# Mutations at the interface between a nanobody and a CdiI immunity protein

The nanobody covers a mostly helical surface of its target, a CdiI immunity protein domain-containing protein, where aspartates and glutamates lie alongside methionine and aromatic side chains. All structures and effects on binding described here come from calculation rather than experiment.

Target sequence: MDRDDVHTLLAELKDGHLLDDQNFKGLDIDAYLDERDEPSFADEWMQAYERYAGDSAVAEQEVLRSIRETAFKRTITLTGDPELAGYVSDDFGLIGCYLLHKHEQNDFVKRLLGSYRQGKLPLG

Starting nanobody: QLQLVESGGGLVQAGGSMRLSCAASGTRIVMEMGWHRQAPGKQRELVAKIIGKITEYDDSVKGRFTISRDNTKNTVYLQMNSLKVEDTAVYYCAAKVSPSSPDYYWGQGTQVTVSS

The predicted pose of the binder on its target:
């Protein structure tokens, strides 16, 4: 199994391996979202986004839509918070874009995925 | 929550130019901002949107309209050049905190009227 394959990512999301109660246990959602909005994290996220995910053909591929939808729905189910669900879905959309094209290795995006695979959220 | 305030509309002759502004107020960084328009008897349609530096335009306005965003503010602009009578509509500022969110926040709308 190729752990860096976009279809593997979608399967992990659907099986609940990347998002379950452990990711969100004890989370102060508003404080976490404030931390994500700080320039040190938000600017790096946007730079990664601007490099690849801005291509509309890439952003509209069905596997990426499925990834974003699954991540959004799971986060809503686990937390009831649509703002957090948006942030998590955006993370997986960005990760999926980088996995789909297998372009430049991006340390920030690798850290995002690594956080989720460890049962955590980014900015650990 | 998020409040959007548009300004800059009005009356202009065909071939003219106009600039719209929209400021967002709230506590979240707003990732997606843009403009939609609704002509009388028609459905609201996307005109342009911007996420970071990435822009998207409806085909009918490409080359004539430019969306831009102030890096230090949650303020978006629409520069409209070479205006046509067909551009007459109410223009609505639209925003999403996250592009993955299902719903837009909307401004009150500003009328743009292009006369021949």
């Amino acid at each position: 199994m190729d752990r860096d394959d976009v279809h593997t990512l979608l399967a992990e999301l659907k099986d609940g391996h990347l998002l379950d109660d452990q990711n969100f246990k004890g989370l102060d959602i508003d404080a976490y979202l404030d931390e994500r909005d700080e320039p040190s994290f938000a600017d790096e996220w946007m730079q990664a986004y601007e490099r690849y995910a801005g291509d509309s053909a890439v952003a509209e591929q069905e596997v990426l839509r499925s990834i974003r939808e699954t991540a959004f729905k799971r986060t809503i189910t686990l937390t009831g918070d649509p703002e957090l669900a948006g942030y998590v879905s955006d993370d997986f959309g960005l990760i999926g874009c980088y996995l789909l094209h297998k372009h430049e290795q991006n340390d920030f995006v690798k850290r995002l995925l690594g956080s989720y695979r460890q049962g955590k959220l980014p900015l650990g | 929550q998020l409040q959007l305030v548009e300004s800059g509309g009005g009356l202009v002759q065909a071939g003219g130019s106009m600039r719209l502004s929209c400021a967002a107020s709230g506590t979240r960084i707003v990732m997606e901002m843009g403009w939609h328009r609704q002509a009388p008897g028609k459905q609201r349609e996307l005109v342009a949107k911007i996420i970071g530096k990435i822009t998207e335009y409806d085909d009918s306005v490409k080359g004539r309209f430019t969306i831009s965003r102030d890096n230090t503010k949650n303020t978006v602009y629409l520069q409209m050049n070479s205006l046509k009578v067909e551009d007459t509509a109410v223009y609505y500022c639209a925003a999403k905190v996250s592009p993955s969110s299902p719903d837009y926040y909307w401004g009150q709308g500003t009328q743009v009227t292009v006369s021949s």

Residues are numbered sequentially along each chain, not by an antibody scheme. At the start, the binder's CDR1 loop meets target residues that include Asp34, Asp37, Trp45 and Met46. CDR2 lies against target Tyr49 and Glu50, and CDR3 reaches target Phe72 and the stretch from Gly86 to Asp90. Each step mutates the incumbent, the best nanobody so far, and its mutations are carried forward only where stated.

## 1. p.Thr27Phe

Binder Thr27, in CDR1, only grazes target Asp37. With phenylalanine here, predicted binding is much weaker. No reliable bound arrangement emerges, so contacts cannot explain the loss.

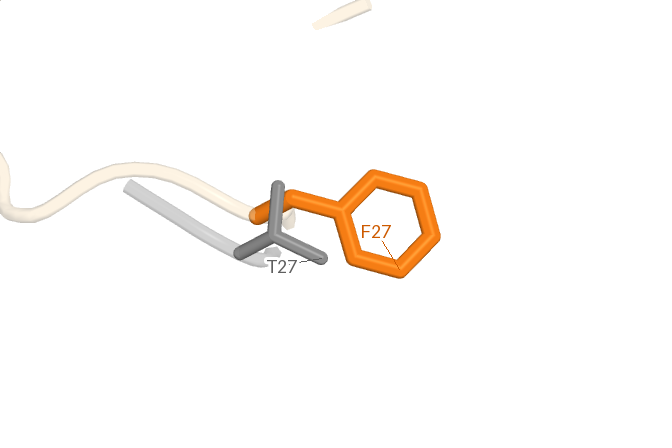
The p.Thr27Phe site, with the old side chain gray and the new one orange; target residues, blue in close-ups, are too distant to appear here. Throughout, dashed lines are the polar contacts of just the one model drawn; the text follows the consensus of the predictions, so the two can differ.

## 2. p.Ile51Phe/p.Gly52Thr

In CDR2, Ile51 rests on target Tyr49, while Gly52 brushes target Met46 and Glu50. The pair is strongly disfavored by the calculation, which cannot place the nanobody with confidence. Added bulk may crowd the loop, but either mutation could be responsible.

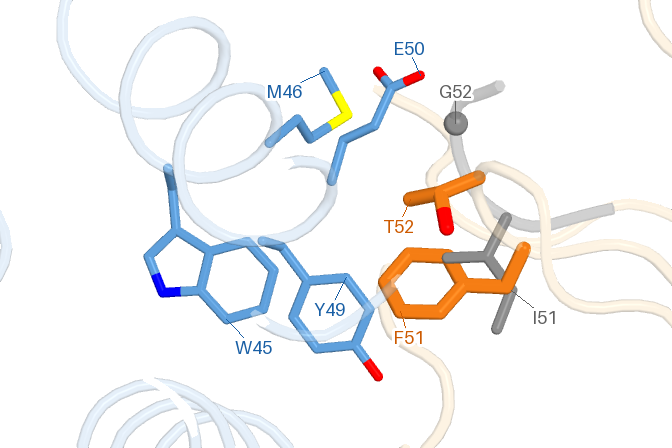
Binder p.Ile51Phe/p.Gly52Thr with target Trp45, Met46, Tyr49 and Glu50.

## 3. p.Ile29Lys

Ile29 of CDR1 lies against target Asp37 and hydrogen-bonds to it through the binder backbone. The lysine variant is predicted to bind more tightly and becomes the incumbent. Lys29 keeps those contacts, reaches target Ala42 and forms a salt bridge with target Asp43. A long, positive side chain probably suits this acidic patch better than a branched hydrocarbon.

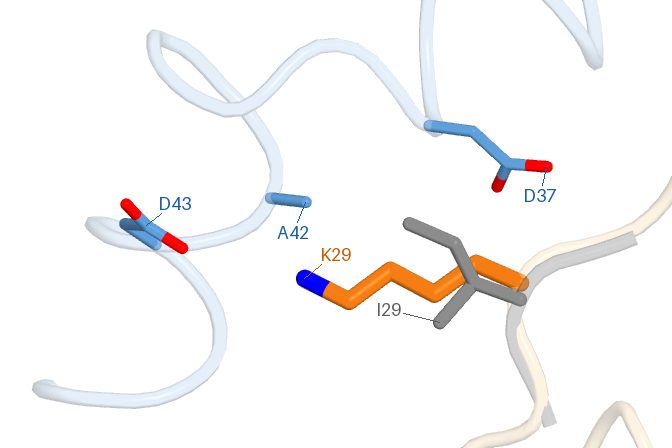
Binder p.Ile29Lys with target Asp37, Ala42 and Asp43.

## 4. p.Ile51Val

In the incumbent, binder Ile51 touches target Met46 and Tyr49. Valine comes out behind in the prediction. It retains both partners, although binder Arg28 loses its packing against target Glu83. The shorter side chain may fill the hydrophobic space less completely.

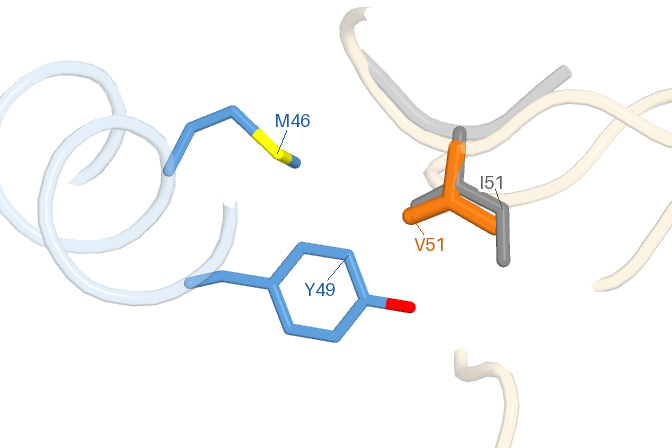
Binder p.Ile51Val beside target Met46 and Tyr49.

## 5. p.Lys29Pro

Binder Lys29 engages target Asp37, Ala42 and Asp43. Proline makes predicted binding far weaker. It still touches Asp37 but gives up the other interactions, and binder Arg28 and Ile51 lose packing against target Glu83 and Met46, respectively. The likely cause is that proline has neither a charge for the salt bridge nor a backbone NH for the hydrogen bond.

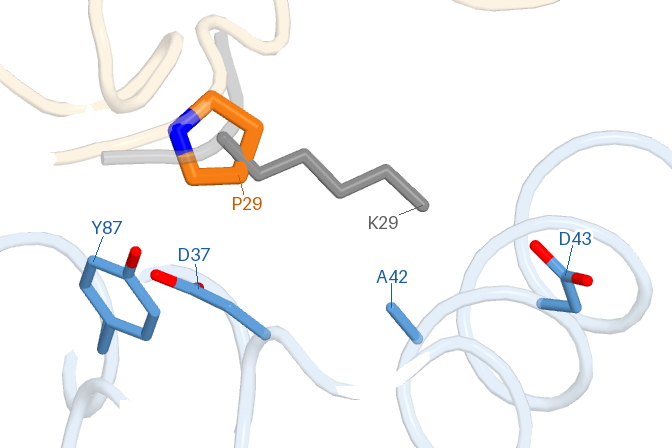
Binder p.Lys29Pro with target Asp37, Ala42, Asp43 and Tyr87.

## 6. p.Ile54His

The binder's Ile54, in CDR2, covers the target's Glu50, Ala53 and Gly54. The calculation heavily disfavors histidine. His54 loses Glu50, and CDR3 shifts: Pro99 gains target Tyr49, while Ser98 leaves target Gly86 and Pro102 leaves target Phe72. A flat, polar ring may fit poorly enough here to disturb the seating of the whole nanobody.

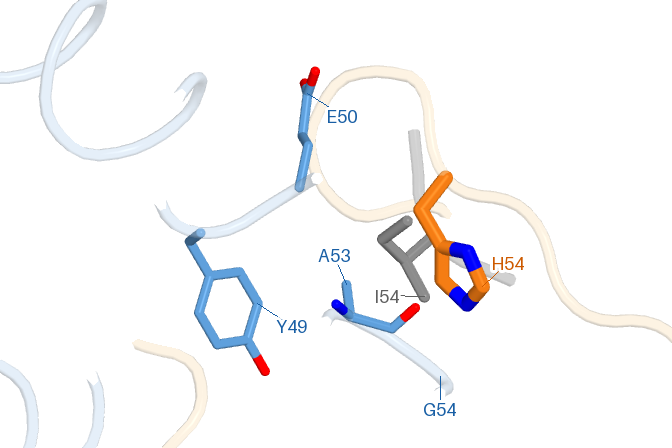
Binder p.Ile54His with target Tyr49, Glu50, Ala53 and Gly54.

## 7. p.Ile51Val/p.Val97Thr

Binder Ile51 sits against target Met46 and Tyr49, and Val97 of CDR3 against target Tyr87. The double mutant is predicted to bind more weakly. Val51 keeps its partners, while Thr97 trades Tyr87 for packing and a hydrogen bond with target Glu83. Since p.Ile51Val is already disfavored alone, the threonine evidently fails to rescue it, though its own effect is unclear.

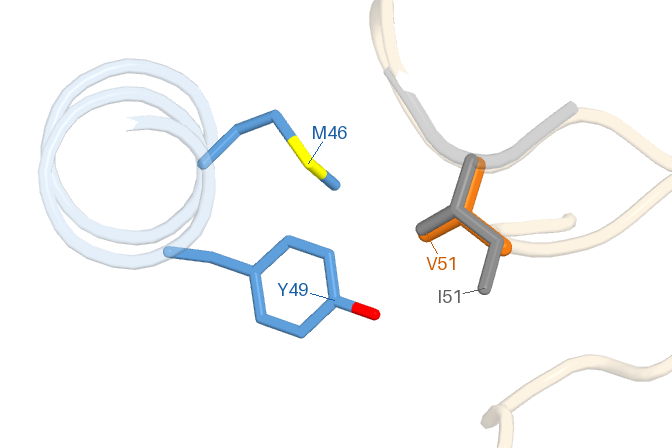
The p.Ile51Val site of this variant, with target Met46 and Tyr49.

## 8. p.Ser98Gly

Ser98 of CDR3 nestles against target Gly86, hydrogen-bonding to its backbone and to target Asp90. Predicted binding is weaker with glycine. Gly98 only skims Asp90, while binder Pro99 gains contact with target Tyr49 and Asp90. Loss of the hydroxyl and greater loop flexibility plausibly outweigh that gain.

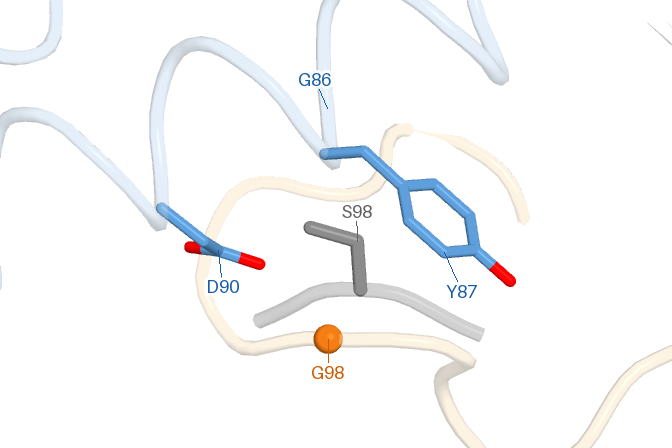
Binder p.Ser98Gly near target Gly86, Tyr87 and Asp90.

## 9. p.Lys53Thr

Lys53 of CDR2 leans on target Glu50 and bonds to it through the binder backbone. The threonine variant falls far behind in the prediction and yields no trustworthy complex. Branching near the backbone or loss of positive charge might matter, but there are no contacts to confirm either.

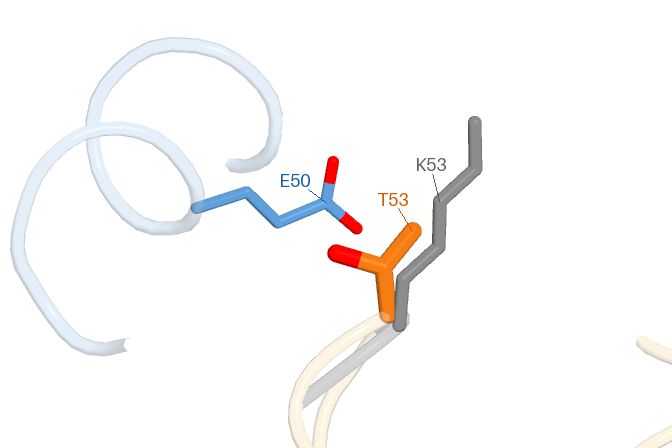
Binder p.Lys53Thr, superimposed on the earlier design's pose, beside target Glu50.

## 10. p.Met31Lys/p.Ile51Val

Met31 of CDR1 lies on target Trp45 and Met46, and binder Ile51 on target Met46 and Tyr49. This combination is favored by the calculation, and both mutations enter the incumbent. Each new residue keeps the old partners, while binder Ser98 moves a hydrogen bond from the backbone of target Gly86 to that of Tyr87.

Because p.Ile51Val alone is disfavored in step 4, the gain points to Lys31, at least alongside valine. Its methylene chain can pack much as methionine does, and its charge probably complements the acidic surface, although it forms no salt bridge in this model.

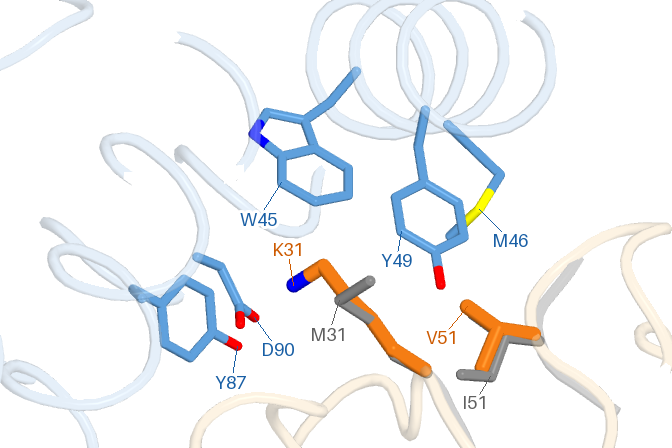
Binder p.Met31Lys/p.Ile51Val with target Trp45, Met46, Tyr49, Tyr87 and Asp90.

## 11. p.Gly52Glu

Binder Gly52 makes only glancing contact with target Met46 and Glu50. Glutamate leaves predicted binding much weaker, and the nanobody's position is uncertain. Repulsion from Glu50 is possible, as is a need for glycine's small size or flexibility, which would also fit step 2.

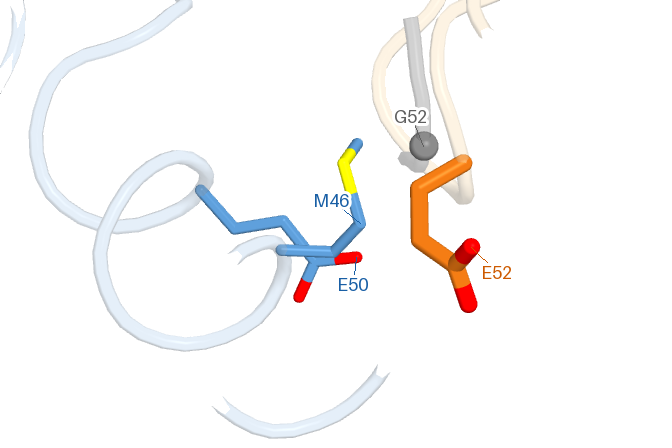
Binder p.Gly52Glu beside target Met46 and Glu50.

## 12. p.Ile54Leu

Binder Ile54 contacts target Glu50, Ala53 and Gly54. With leucine, predicted binding is essentially unchanged, and the incumbent stays. Leu54 exchanges target Ala53 for Tyr49 and keeps the rest. Set beside the histidine result, this suggests that aliphatic character matters more than the exact branching.

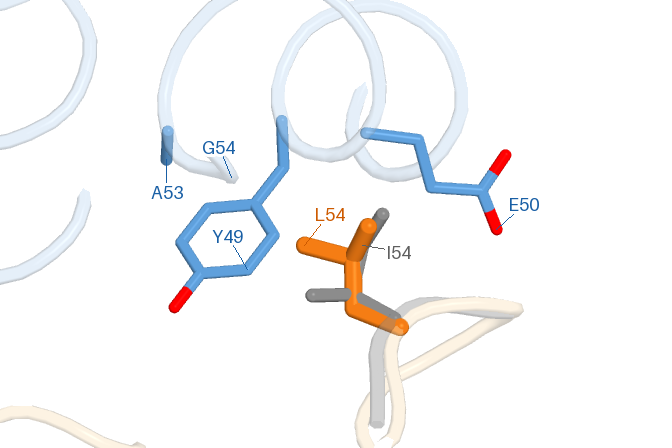
Binder p.Ile54Leu with target Tyr49, Glu50, Ala53 and Gly54.

## 13. p.Pro99Asp

Pro99 of CDR3 scarcely reaches target Asp90. The aspartate variant is predicted to bind far more weakly. Its backbone hydrogen-bonds to Asp90, but the two carboxylates lie close together. Gains elsewhere include a salt bridge from binder Lys31 to Asp90, while binder Ser98 loses its hydrogen bonds and binder Ile54 leaves target Glu50. Charge repulsion probably overwhelms the new interactions.

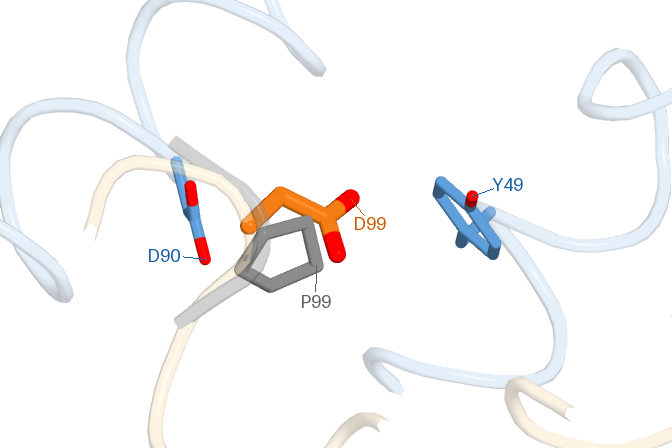
Binder p.Pro99Asp near target Tyr49 and Asp90.

## 14. p.Val51Leu/p.Ser100Asp

Binder Val51 touches target Met46 and Tyr49, and Ser100 of CDR3 hydrogen-bonds to target Ser89 and Asp90. Together the mutations come out far behind in the prediction. Leu51 keeps the same partners. Asp100 bonds to Ser89 and forms a salt bridge with target Arg68, but its bonds to Asp90 give way to a close approach of like charges. Repulsion is a plausible cause, though neither mutation is tested alone.

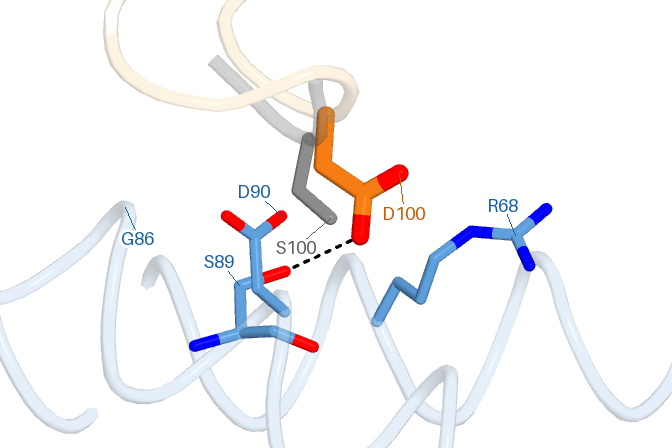
The p.Ser100Asp site with target Arg68, Gly86, Ser89 and Asp90.

## 15. p.Lys31Met/p.Ile54Asn

Binder Lys31 rests on target Trp45 and Met46, and binder Ile54 on target Glu50, Ala53 and Gly54. The calculation strongly disfavors this pair. Met31 preserves the packing, but Asn54 touches only Ala53. Among other shifts, binder Val51 loses target Met46. Both the lost charge and the shorter, polar side chain may contribute.

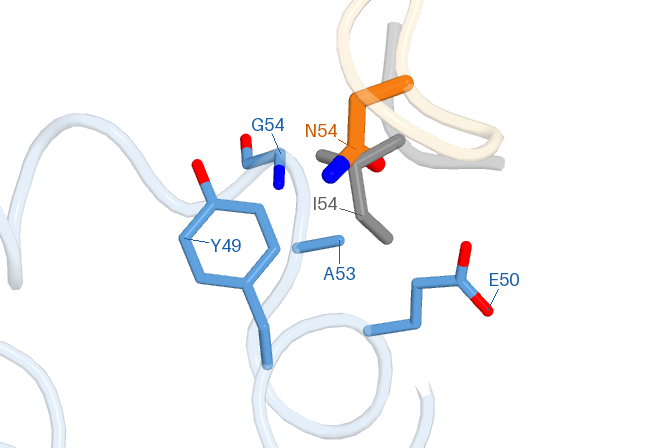
The p.Ile54Asn site with target Tyr49, Glu50, Ala53 and Gly54.

## 16. p.Ser98Ile

Binder Ser98 now abuts target Gly86 and hydrogen-bonds to the target's Tyr87 backbone and Asp90. Predicted binding is far weaker with isoleucine, and no dependable binding geometry is found. A bulky, nonpolar group probably cannot sit so close to the target helix.

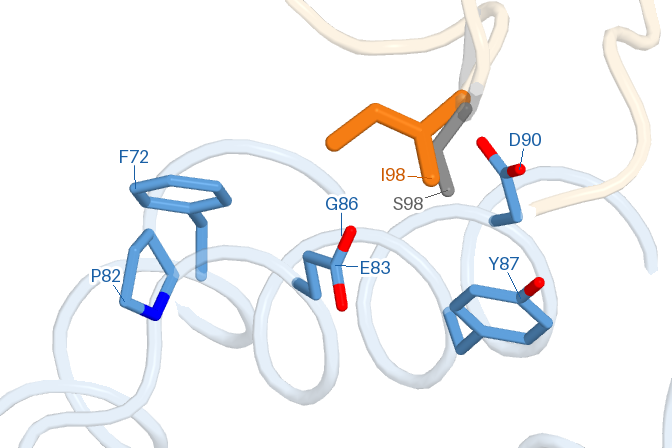
Binder p.Ser98Ile with target Phe72, Pro82, Glu83, Gly86, Tyr87 and Asp90.

## 17. p.Lys31Asn/p.Ile54His

The residues replaced are again binder Lys31, against target Trp45 and Met46, and binder Ile54, against target Glu50, Ala53 and Gly54. This variant is predicted to bind much more weakly, with no credible placement on the target. Histidine is already costly in step 6, so the asparagine's share cannot be judged.

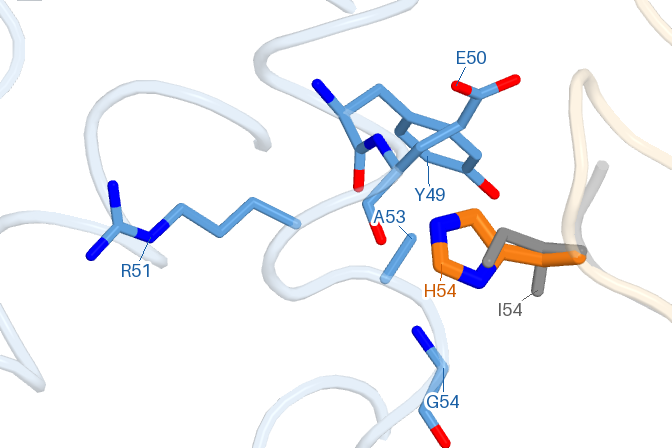
The p.Ile54His site, overlaid on the earlier design's pose, with target Tyr49, Glu50, Arg51, Ala53 and Gly54.

## 18. p.Pro99Leu

Binder Pro99 has only marginal contact with target Asp90. Leucine comes out ahead in the prediction and joins the incumbent. Leu99 packs against target Tyr49 and Asp90 and donates a backbone hydrogen bond to the latter, which also gains a salt bridge from binder Lys31. Losses include binder Ser98's hydrogen bond to Asp90 and binder Arg28's salt bridge to target Asp37.

Aspartate brings the same backbone bond and Lys31 bridge in step 13. The difference therefore seems to lie in leucine's ability to add nonpolar packing without repelling Asp90.

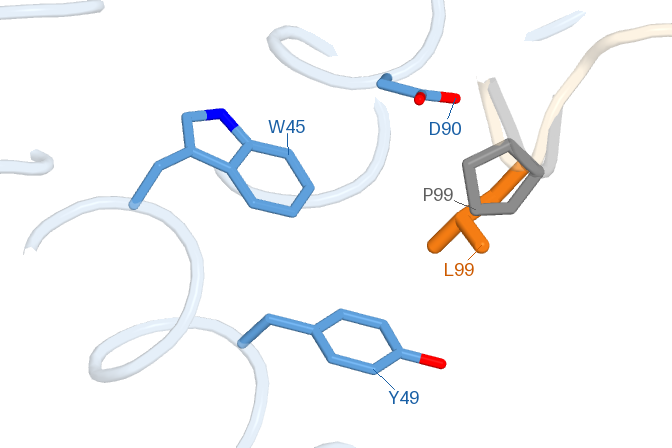
Binder p.Pro99Leu with target Trp45, Tyr49 and Asp90.

## 19. p.Thr27Ser/p.Arg28Asp

In CDR1, Thr27 lightly touches target Asp37, while Arg28 forms salt bridges with target Asp30, Asp34 and Glu83 and lies against target Leu33. The pair is disfavored by the calculation. Ser27 has no persistent partner, and Asp28 loses the bridges and brings a negative charge near Glu83. Binder Lys29 also loses its backbone bond to Asp37. Charge reversal is the likelier cause, although it is not isolated.

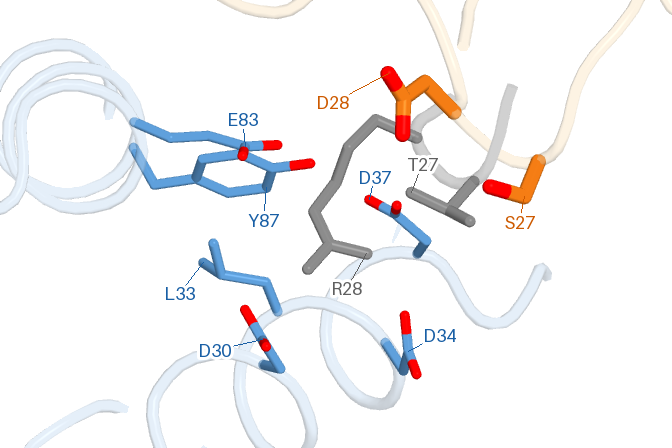
Binder p.Thr27Ser/p.Arg28Asp with target Asp30, Leu33, Asp34, Asp37, Glu83 and Tyr87.

## The final design and what the target wants

The best design is that of step 18, carrying p.Ile29Lys/p.Met31Lys/p.Ile51Val/p.Pro99Leu. Its predicted binding is much stronger than that of the starting nanobody, and its interface is modelled with confidence.

Final nanobody: QLQLVESGGGLVQAGGSMRLSCAASGTRKVKEMGWHRQAPGKQRELVAKIVGKITEYDDSVKGRFTISRDNTKNTVYLQMNSLKVEDTAVYYCAAKVSLSSPDYYWGQGTQVTVSS

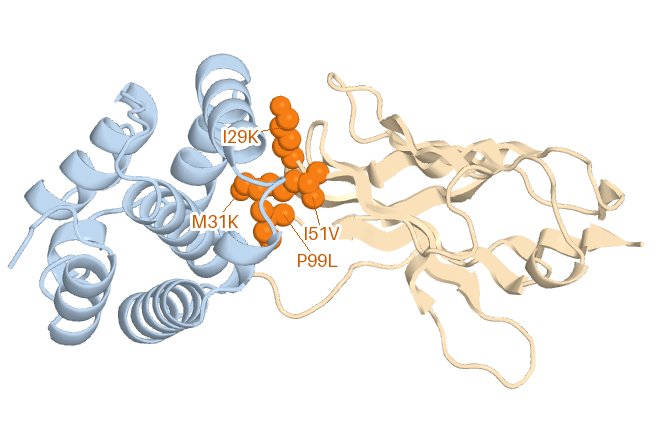
The final complex, with the target pale blue, the binder pale orange and side chains that differ from the start as orange spheres.

The predictions favor long, positive side chains in CDR1. Arg28 pairs with target Asp30, Asp34 and Glu83, Lys29 with target Asp43, and Lys31 with target Asp90 while lying across Trp45 and Met46. Backbone hydrogen bonds from binder Lys29, Lys53, Leu99 and Ser100 engage target Asp37, Glu50 and Asp90.

Aliphatic side chains are favored along the target stretch from Met46 to Ala53, with isoleucine or leucine at binder position 54 and leucine at 99. Binder Val51 is carried along with Lys31, although isoleucine does better in the only direct comparison. In CDR3, Val97 covers target Tyr87, and the small serines at 98 and 100 fit closely against the same helix.

The calculations disfavor variants with acidic residues at binder positions 28, 52, 99 or 100, all near target carboxylates, though the evidence at 28 and 100 comes from paired mutations. They also argue against phenylalanine at 27, proline at 29, threonine at 53, histidine at 54, and either glycine or isoleucine at 98.